The target was a YhbY family RNA-binding protein from Spirochaetota.

Target sequence: MKSNLRNYLRSKAHNTEPTVMVGKEGASDAVVFALDQSLLHHELVKVKFQSQKDKLKELSNELAKKTNSELISTIGFISIYYRASEKKLIEIPKSLLR

Starting nanobody, numbered sequentially along the chain: QVQLQESGGGLVQPGGSLRLSCAASGGTIDDYGMSWVRQAPGEGREWVSSINWRTGKAFYADSVKGRFTIARDNVKNTLYLLMDSLKSDDTAVYYCAKADGPPFNLEYDHWGQGTQVTVSS

Folding the sequences together gives this model.
Amino acid sequence: MKSNLRNYLRSKAHNTEPTVMVGKEGASDAVVFALDQSLLHHELVKVKFQSQKDKLKELSNELAKKTNSELISTIGFISIYYRASEKKLIEIPKSLLR
Amino acid sequence: QVQLQESGGGLVQPGGSLRLSCAASGGTIDDYGMSWVRQAPGEGREWVSSINWRTGKAFYADSVKGRFTIARDNVKNTLYLLMDSLKSDDTAVYYCAKADGPPFNLEYDHWGQGTQVTVSS
Repeated sequence: MKSNLRNYLRSKAHNTEPTVMVGKEGASDAVVFALDQSLLHHELVKVKFQSQKDKLKELSNELAKKTNSELISTIGFISIYYRASEKKLIEIPKSLLR
Repeated sequence: QVQLQESGGGLVQPGGSLRLSCAASGGTIDDYGMSWVRQAPGEGREWVSSINWRTGKAFYADSVKGRFTIARDNVKNTLYLLMDSLKSDDTAVYYCAKADGPPFNLEYDHWGQGTQVTVSS
């Protein structure tokens, strides 16, 4: 993903609330299902990690892989994911798609 | 408003198989998928499997992976759980469940009455 698109998506996610929580279970199939469902309906999703701060980067990458999504950023205990759907719920300026 | 009813439970020997069904009526199954949850006597509820209703993508607890198969039939509005290689530890009441929105804490808003599965020799 190009950096200008990534920056746009990060800015668009700024005021959204986390819809997926990750506790001590990490990237279990239950969490992957929750993230998959949230991405299906919102395309741009915040995940909040309630523990395992030394594993945050690893878990964030694992969740992106298991959901076929893009990890947009990780700041503090929050990771932001994007996955386009057929509904195209997130409007992306055409200049960012080139 | 959606109503869920499980069927297909029963008594089976270890190594046996069962197919559970969950019929949905009185509403639509939306984009948030459906799940199977089980509860053994004297224990808490345990998530078993979920399916993305639109795509059919399946998810399983480690304890059932490779032995259970979740499936759905969009025409019949029916969720299935095919259980193979059953063990005594699989003995439980099995519920189908649905959330009305994105699953935030894996909480469910609609539950069936459950169907008993008993695995004993």

All structures and binding effects described here were computed, and none was measured.

## Trial 1: S50T

S50T, in CDR2, was predicted to diminish binding sharply. The binder's Ser50 had rested against Phe33 on a target helix, and with threonine there the complex could not be modelled reliably. Threonine keeps the hydroxyl and adds only a methyl group, so there may have been very little room beside the ring. The starting design remained the parent sequence.

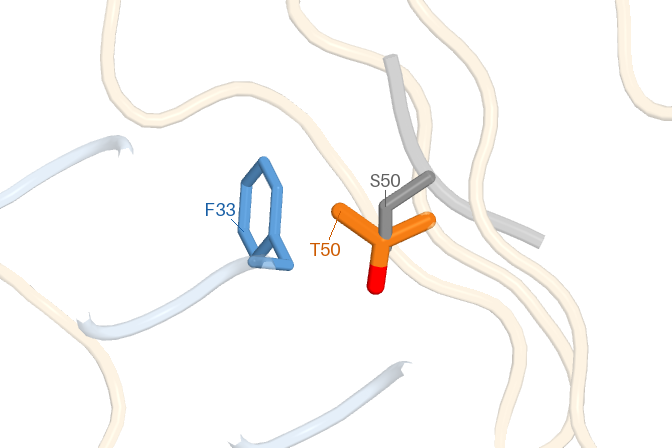
S50T beside target Phe33, with the old side chain in gray, the new one in orange and the target in blue. Dashes in these pictures mark polar contacts in a single prediction; some don't hold up in repeat predictions, and the text doesn't count them.

## Trial 2: R54E

The CDR2 charge reversal R54E was far inferior by the score and was dropped. The binder's Arg54 had formed a salt bridge with Glu86 in a target loop. The mutant had no dependable pose, but a likely explanation is that glutamate replaced an attraction with repulsion between carboxylates.

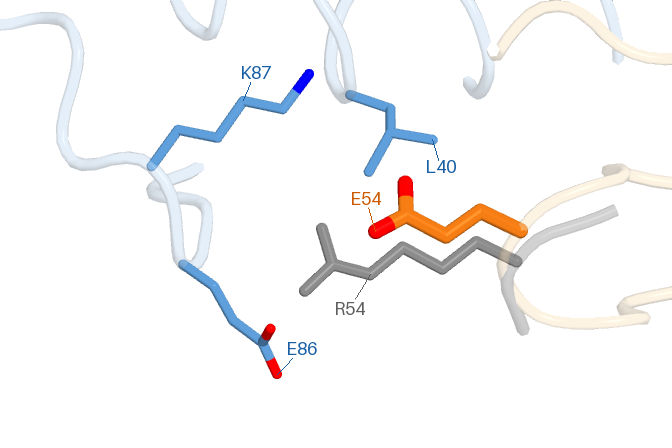
R54E with target Leu40, Glu86 and Lys87.

## Trial 3: F59V

F59V, also in CDR2, was computed to be strongly unfavorable. In the parent sequence, Phe59 lay across the target's Asp29, Val32, Phe33 and Asp36, spanning successive helical turns. Valine is hydrophobic too, but probably too short to cover that surface. No convincing complex emerged, and phenylalanine stayed.

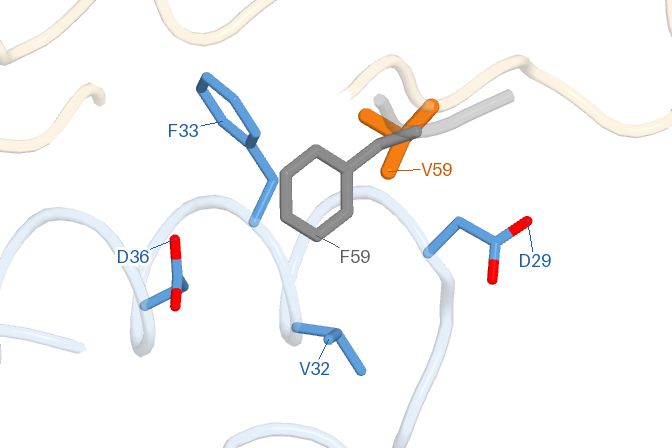
F59V with target Asp29, Val32, Phe33 and Asp36.

## Trial 4: N52V

By the score, N52V was inferior to the parent sequence, and it was not kept. Asn52 in CDR2 had made a hydrogen bond to the target's Asp36, which a valine side chain cannot do. The mutant's placement was uncertain, though depriving the carboxylate of a polar partner would be a plausible cost.

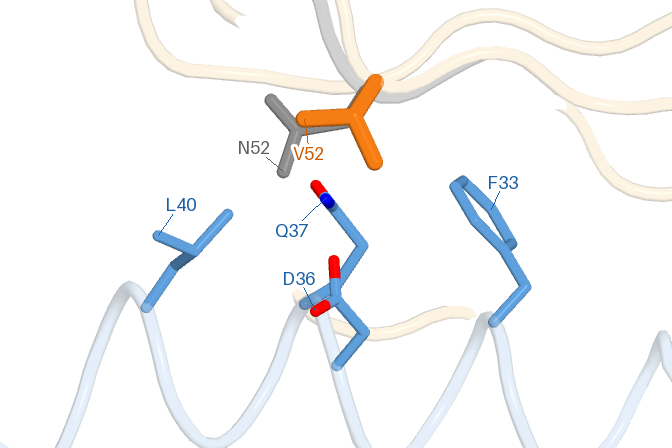
N52V with target Phe33, Asp36, Gln37 and Leu40.

## Trial 5: S50V+R54V+K57R

Together, S50V+R54V+K57R were predicted to diminish binding greatly and were discarded. In the parent sequence, Ser50 met target Phe33, Arg54 paired with target Glu86, and Lys57 hydrogen-bonded to the backbone of target Lys66. The valines may have crowded the ring and removed the salt bridge, but with simultaneous CDR2 changes and no trustworthy pose, the blame could not be divided.

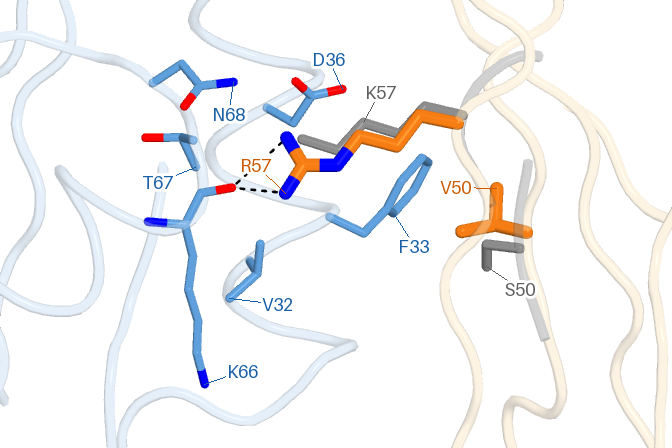
K57R and S50V with target Val32, Phe33, Asp36, Lys66, Thr67 and Asn68.

## Trial 6: S50I

S50I was computed to be highly unfavorable, so the parent sequence stood. Where serine had fitted against the target's Phe33, isoleucine left the binder without a well-defined placement. Like threonine and valine, it is larger than serine and branches at the beta carbon, which suggested that fit mattered more here than hydrophobicity.

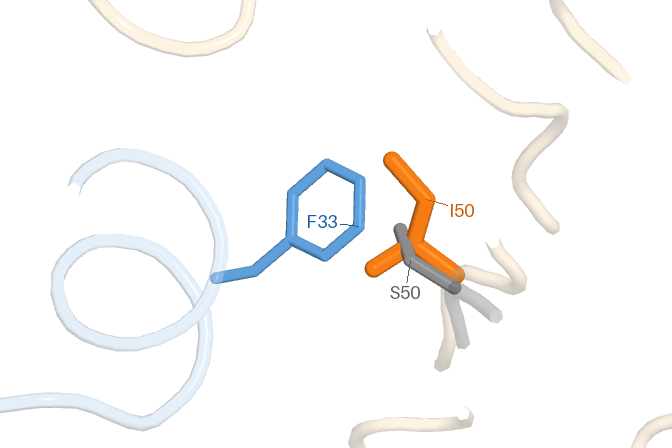
S50I beside target Phe33.

## Trial 7: K57R+N105P+L106F

K57R+N105P+L106F was predicted to boost binding and became the parent sequence. In CDR2, Arg57 preserved lysine's hydrogen bond to the backbone of target Lys66. In CDR3, neither Asn105 nor its proline replacement touched the target consistently, whereas Phe106 settled against target Ala30, a contact leucine had lacked.

Alanine's small side chain leaves room for a ring to lie close to a helix, and proline may have stiffened the binder's loop. Either could have helped, but no mutation was tested alone.

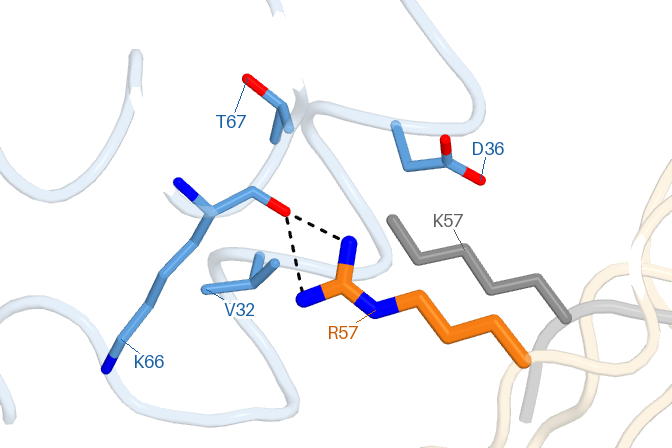
K57R with target Val32, Asp36, Lys66 and Thr67.

## Trial 8: R54Y

Against the new parent sequence, R54Y was inferior by the score and was set aside. The salt bridge to target Glu86 disappeared, and the binder's Tyr54 found no lasting contact in exchange. Since a neutral replacement also fared poorly, the positive charge itself seemed useful.

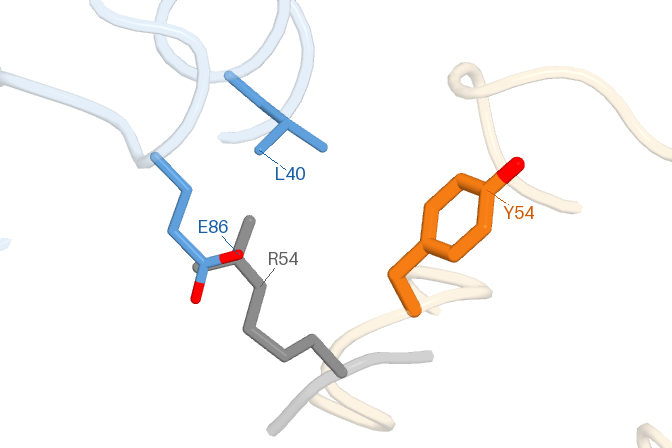
R54Y with target Leu40 and Glu86.

## Trial 9: G33L

The CDR1 mutation G33L was computed to be very unfavorable. The binder's Gly33 had used its backbone to hydrogen-bond with target Gln37, and the leucine variant could not be placed with confidence. A bulky side chain may have blocked that close approach or disturbed a backbone conformation suited to glycine. Glycine was retained.

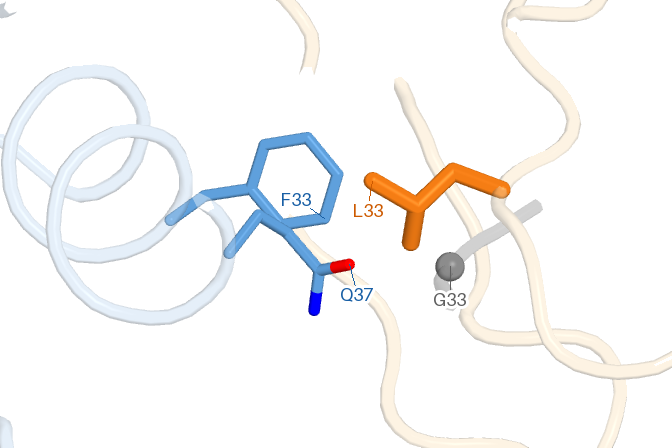
G33L with target Phe33 and Gln37.

## Trial 10: Y32H+S50W+P103T

Y32H+S50W+P103T, spanning all the CDRs, was far inferior by the score and went no further. The binder's Tyr32 had leaned on target His41, Ser50 on target Phe33, and Pro103 on target Phe33 and Gln37. No reliable model showed what replaced these contacts. Tryptophan would suit the apparently tight space at position 50 poorly, although the smaller ring at 32 or the loss of proline could also have contributed.

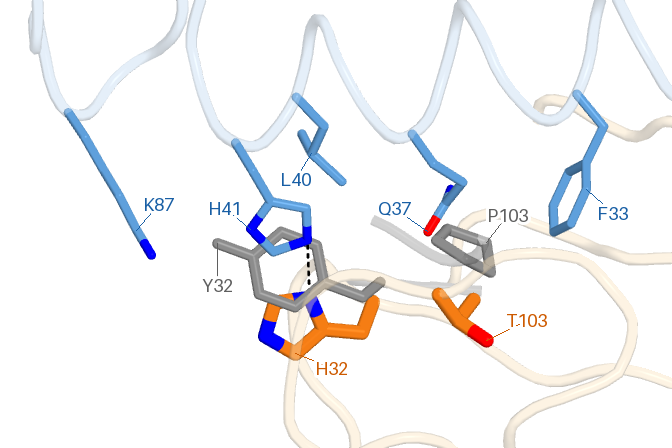
Y32H and P103T with target Phe33, Gln37, Leu40, His41 and Lys87.

## Trial 11: G101S

G101S, in CDR3, was computed to be favorable and was carried forward. Glycine had made no consistent contact, and serine only grazed the target's His41. Meanwhile, the binder's Pro103 lost its packing against target Phe33, and Phe104 came away from target Met21. These contacts did not explain the gain, though replacing a flexible glycine may have changed the loop's preferred shape.

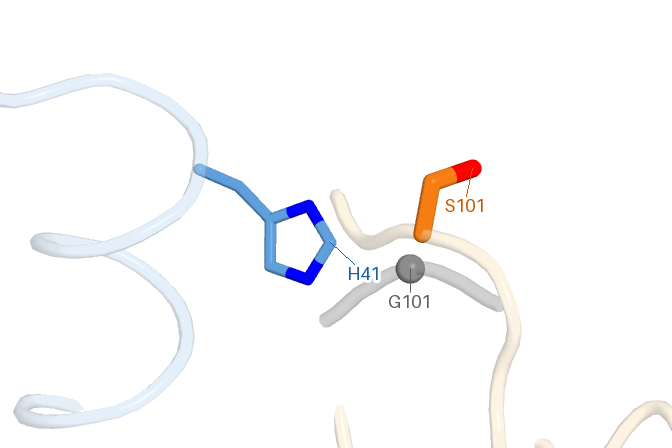
G101S beside target His41.

## Trial 12: F104N

F104N was predicted to boost binding further and joined the parent sequence. In the starting design, Phe104 of CDR3 had lain against the target's Thr19 and Met21, but by now it had no persistent contact, and asparagine made none either. The difference appeared next door, where the binder's Pro105 came to rest on target Phe33 and Gln37. A smaller, polar residue at 104 may have tolerated solvent better and let the loop bring proline onto the helix.

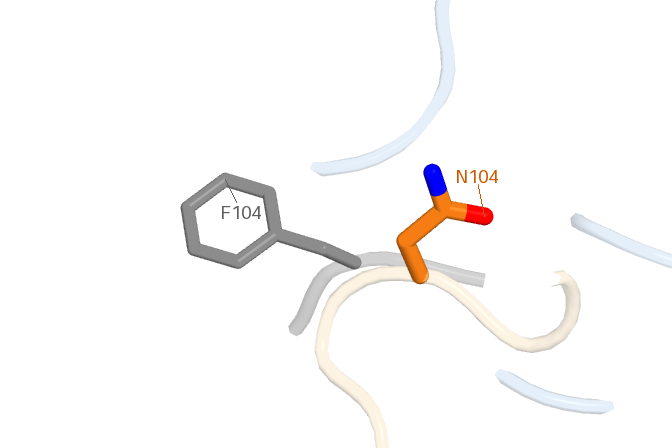
F104N, with no target residue near enough to be drawn.

## Trial 13: R54E+S101G+F106L

The combination R54E+S101G+F106L was computed to be strongly unfavorable and was rejected. The binder lost Arg54's salt bridge to target Glu86, Ser101's light touch on target His41, and Phe106's packing, which by then covered target Ala30 and Phe33. None of the replacements held a contact.

The pose also shifted. The binder's Arg57 gained a salt bridge to target Asp36 but approached the like charge of target Arg83. Its Phe59 traded target Asp29 for Asp36, and its Pro105 left target Phe33 and Ala34. The new contacts evidently did not compensate. R54E had been damaging alone in an earlier parent sequence, so the cost of the two reversions remained unclear.

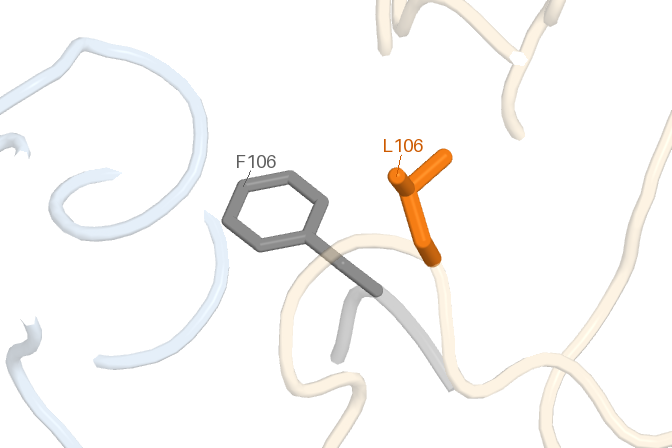
F106L, with the old binder laid onto the new pose and no target residue near enough to be drawn.

## Trial 14: F59M

F59M was predicted to diminish binding severely, leaving the parent sequence unchanged. The binder's Phe59 had been covering target Asp29, Val32 and Phe33, and methionine yielded no credible binding arrangement. Both a short, branched replacement and a long, flexible one had now fared badly, pointing to a need for the broad, flat ring.

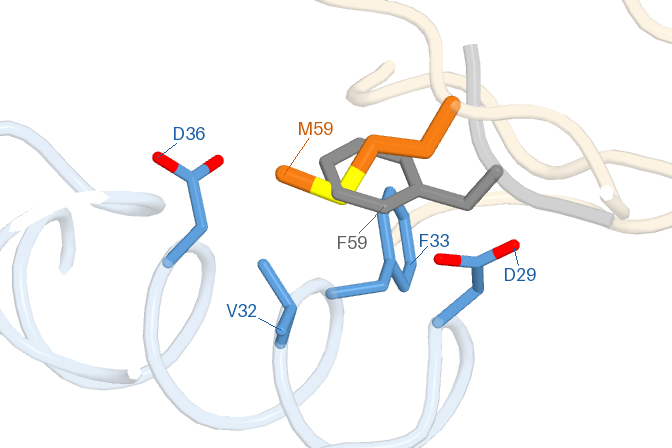
F59M with target Asp29, Val32, Phe33 and Asp36.

## Trial 15: A58K+P105L+F106L

A58K+P105L+F106L was inferior by the score and was not adopted. In CDR2, Lys58 merely brushed target Asp29, as alanine had. In CDR3, Leu105 reached target Ala30 but gave up proline's contacts with Phe33, Ala34 and Gln37, while Leu106 lost the ring's hold on target Ala30 and Phe33. The binder's Pro103 picked up packing against target Phe33 and Gln37, apparently without making up the difference. A poorer CDR3 fit seemed likely, although no single mutation could be held responsible.

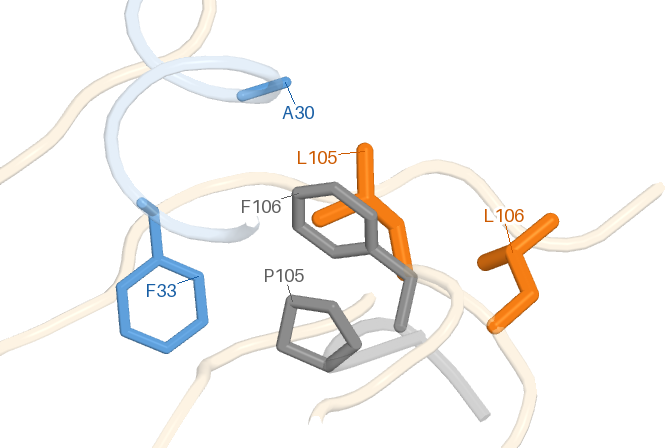
P105L and F106L with target Ala30 and Phe33, the old binder laid onto the new pose.

## Trial 16: S35V

S35V, in CDR1, was computed to be highly unfavorable and was not kept. The binder's Ser35 had only skimmed target Phe33, yet the valine variant could not be positioned reliably. So slight a contact hardly explained the loss. Valine may have crowded the ring or disturbed packing within the nanobody.

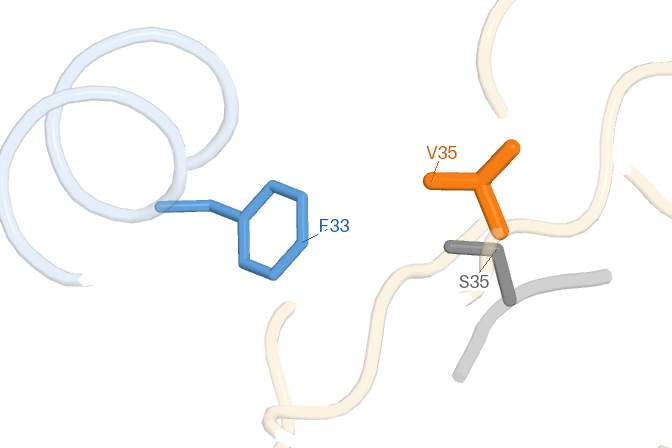
S35V beside target Phe33.

## The final design and the target's preferences

The best design came from trial 12 and carried K57R+G101S+F104N+N105P+L106F. It was far superior to the start by the score, and its interface was predicted with moderate confidence.

Final sequence: QVQLQESGGGLVQPGGSLRLSCAASGGTIDDYGMSWVRQAPGEGREWVSSINWRTGRAFYADSVKGRFTIARDNVKNTLYLLMDSLKSDDTAVYYCAKADSPPNPFEYDHWGQGTQVTVSS

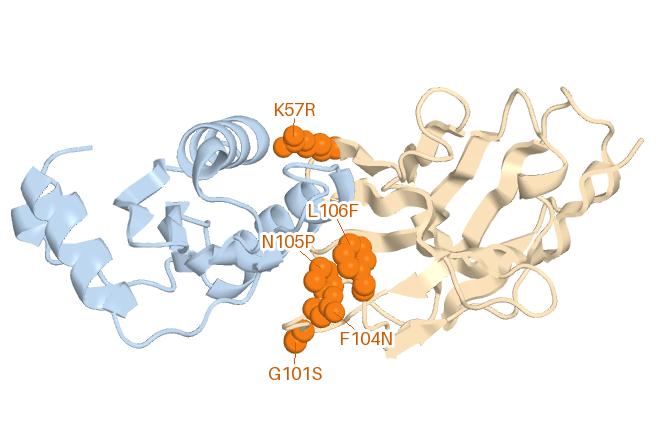
The whole final complex, with the target in pale blue, the binder in pale orange and the side chains that differ from the start as orange spheres.

The predictions favored a binder that fitted closely around the target's Phe33 and its helix. On the binder, that meant an aromatic ring at 59, small serines at 35 and 50, and a CDR3 presenting Pro105 and Phe106 to the target surface formed by Ala30, Phe33, Ala34 and Gln37. Serine at 101 and asparagine at 104 were each favored despite little or no direct contact, perhaps through loop shape. The binder's Tyr32 and Pro102 lay against target His41, while framework Trp47, Tyr60 and Lys65 met target Asp29 through packing, a backbone hydrogen bond and a salt bridge, respectively, though none of these was tested individually.

Around this core, the predictions favored matched polar partners: the binder's Gly33 backbone for target Gln37, Asn52 for target Asp36, a positive Arg54 for target Glu86, and lysine or arginine at 57 for the backbone of target Lys66. They argued against larger or branched side chains at binder positions 33, 35 and 50, a nonpolar residue at 52, loss or reversal of the charge at 54, and a nonaromatic substitute for Phe59.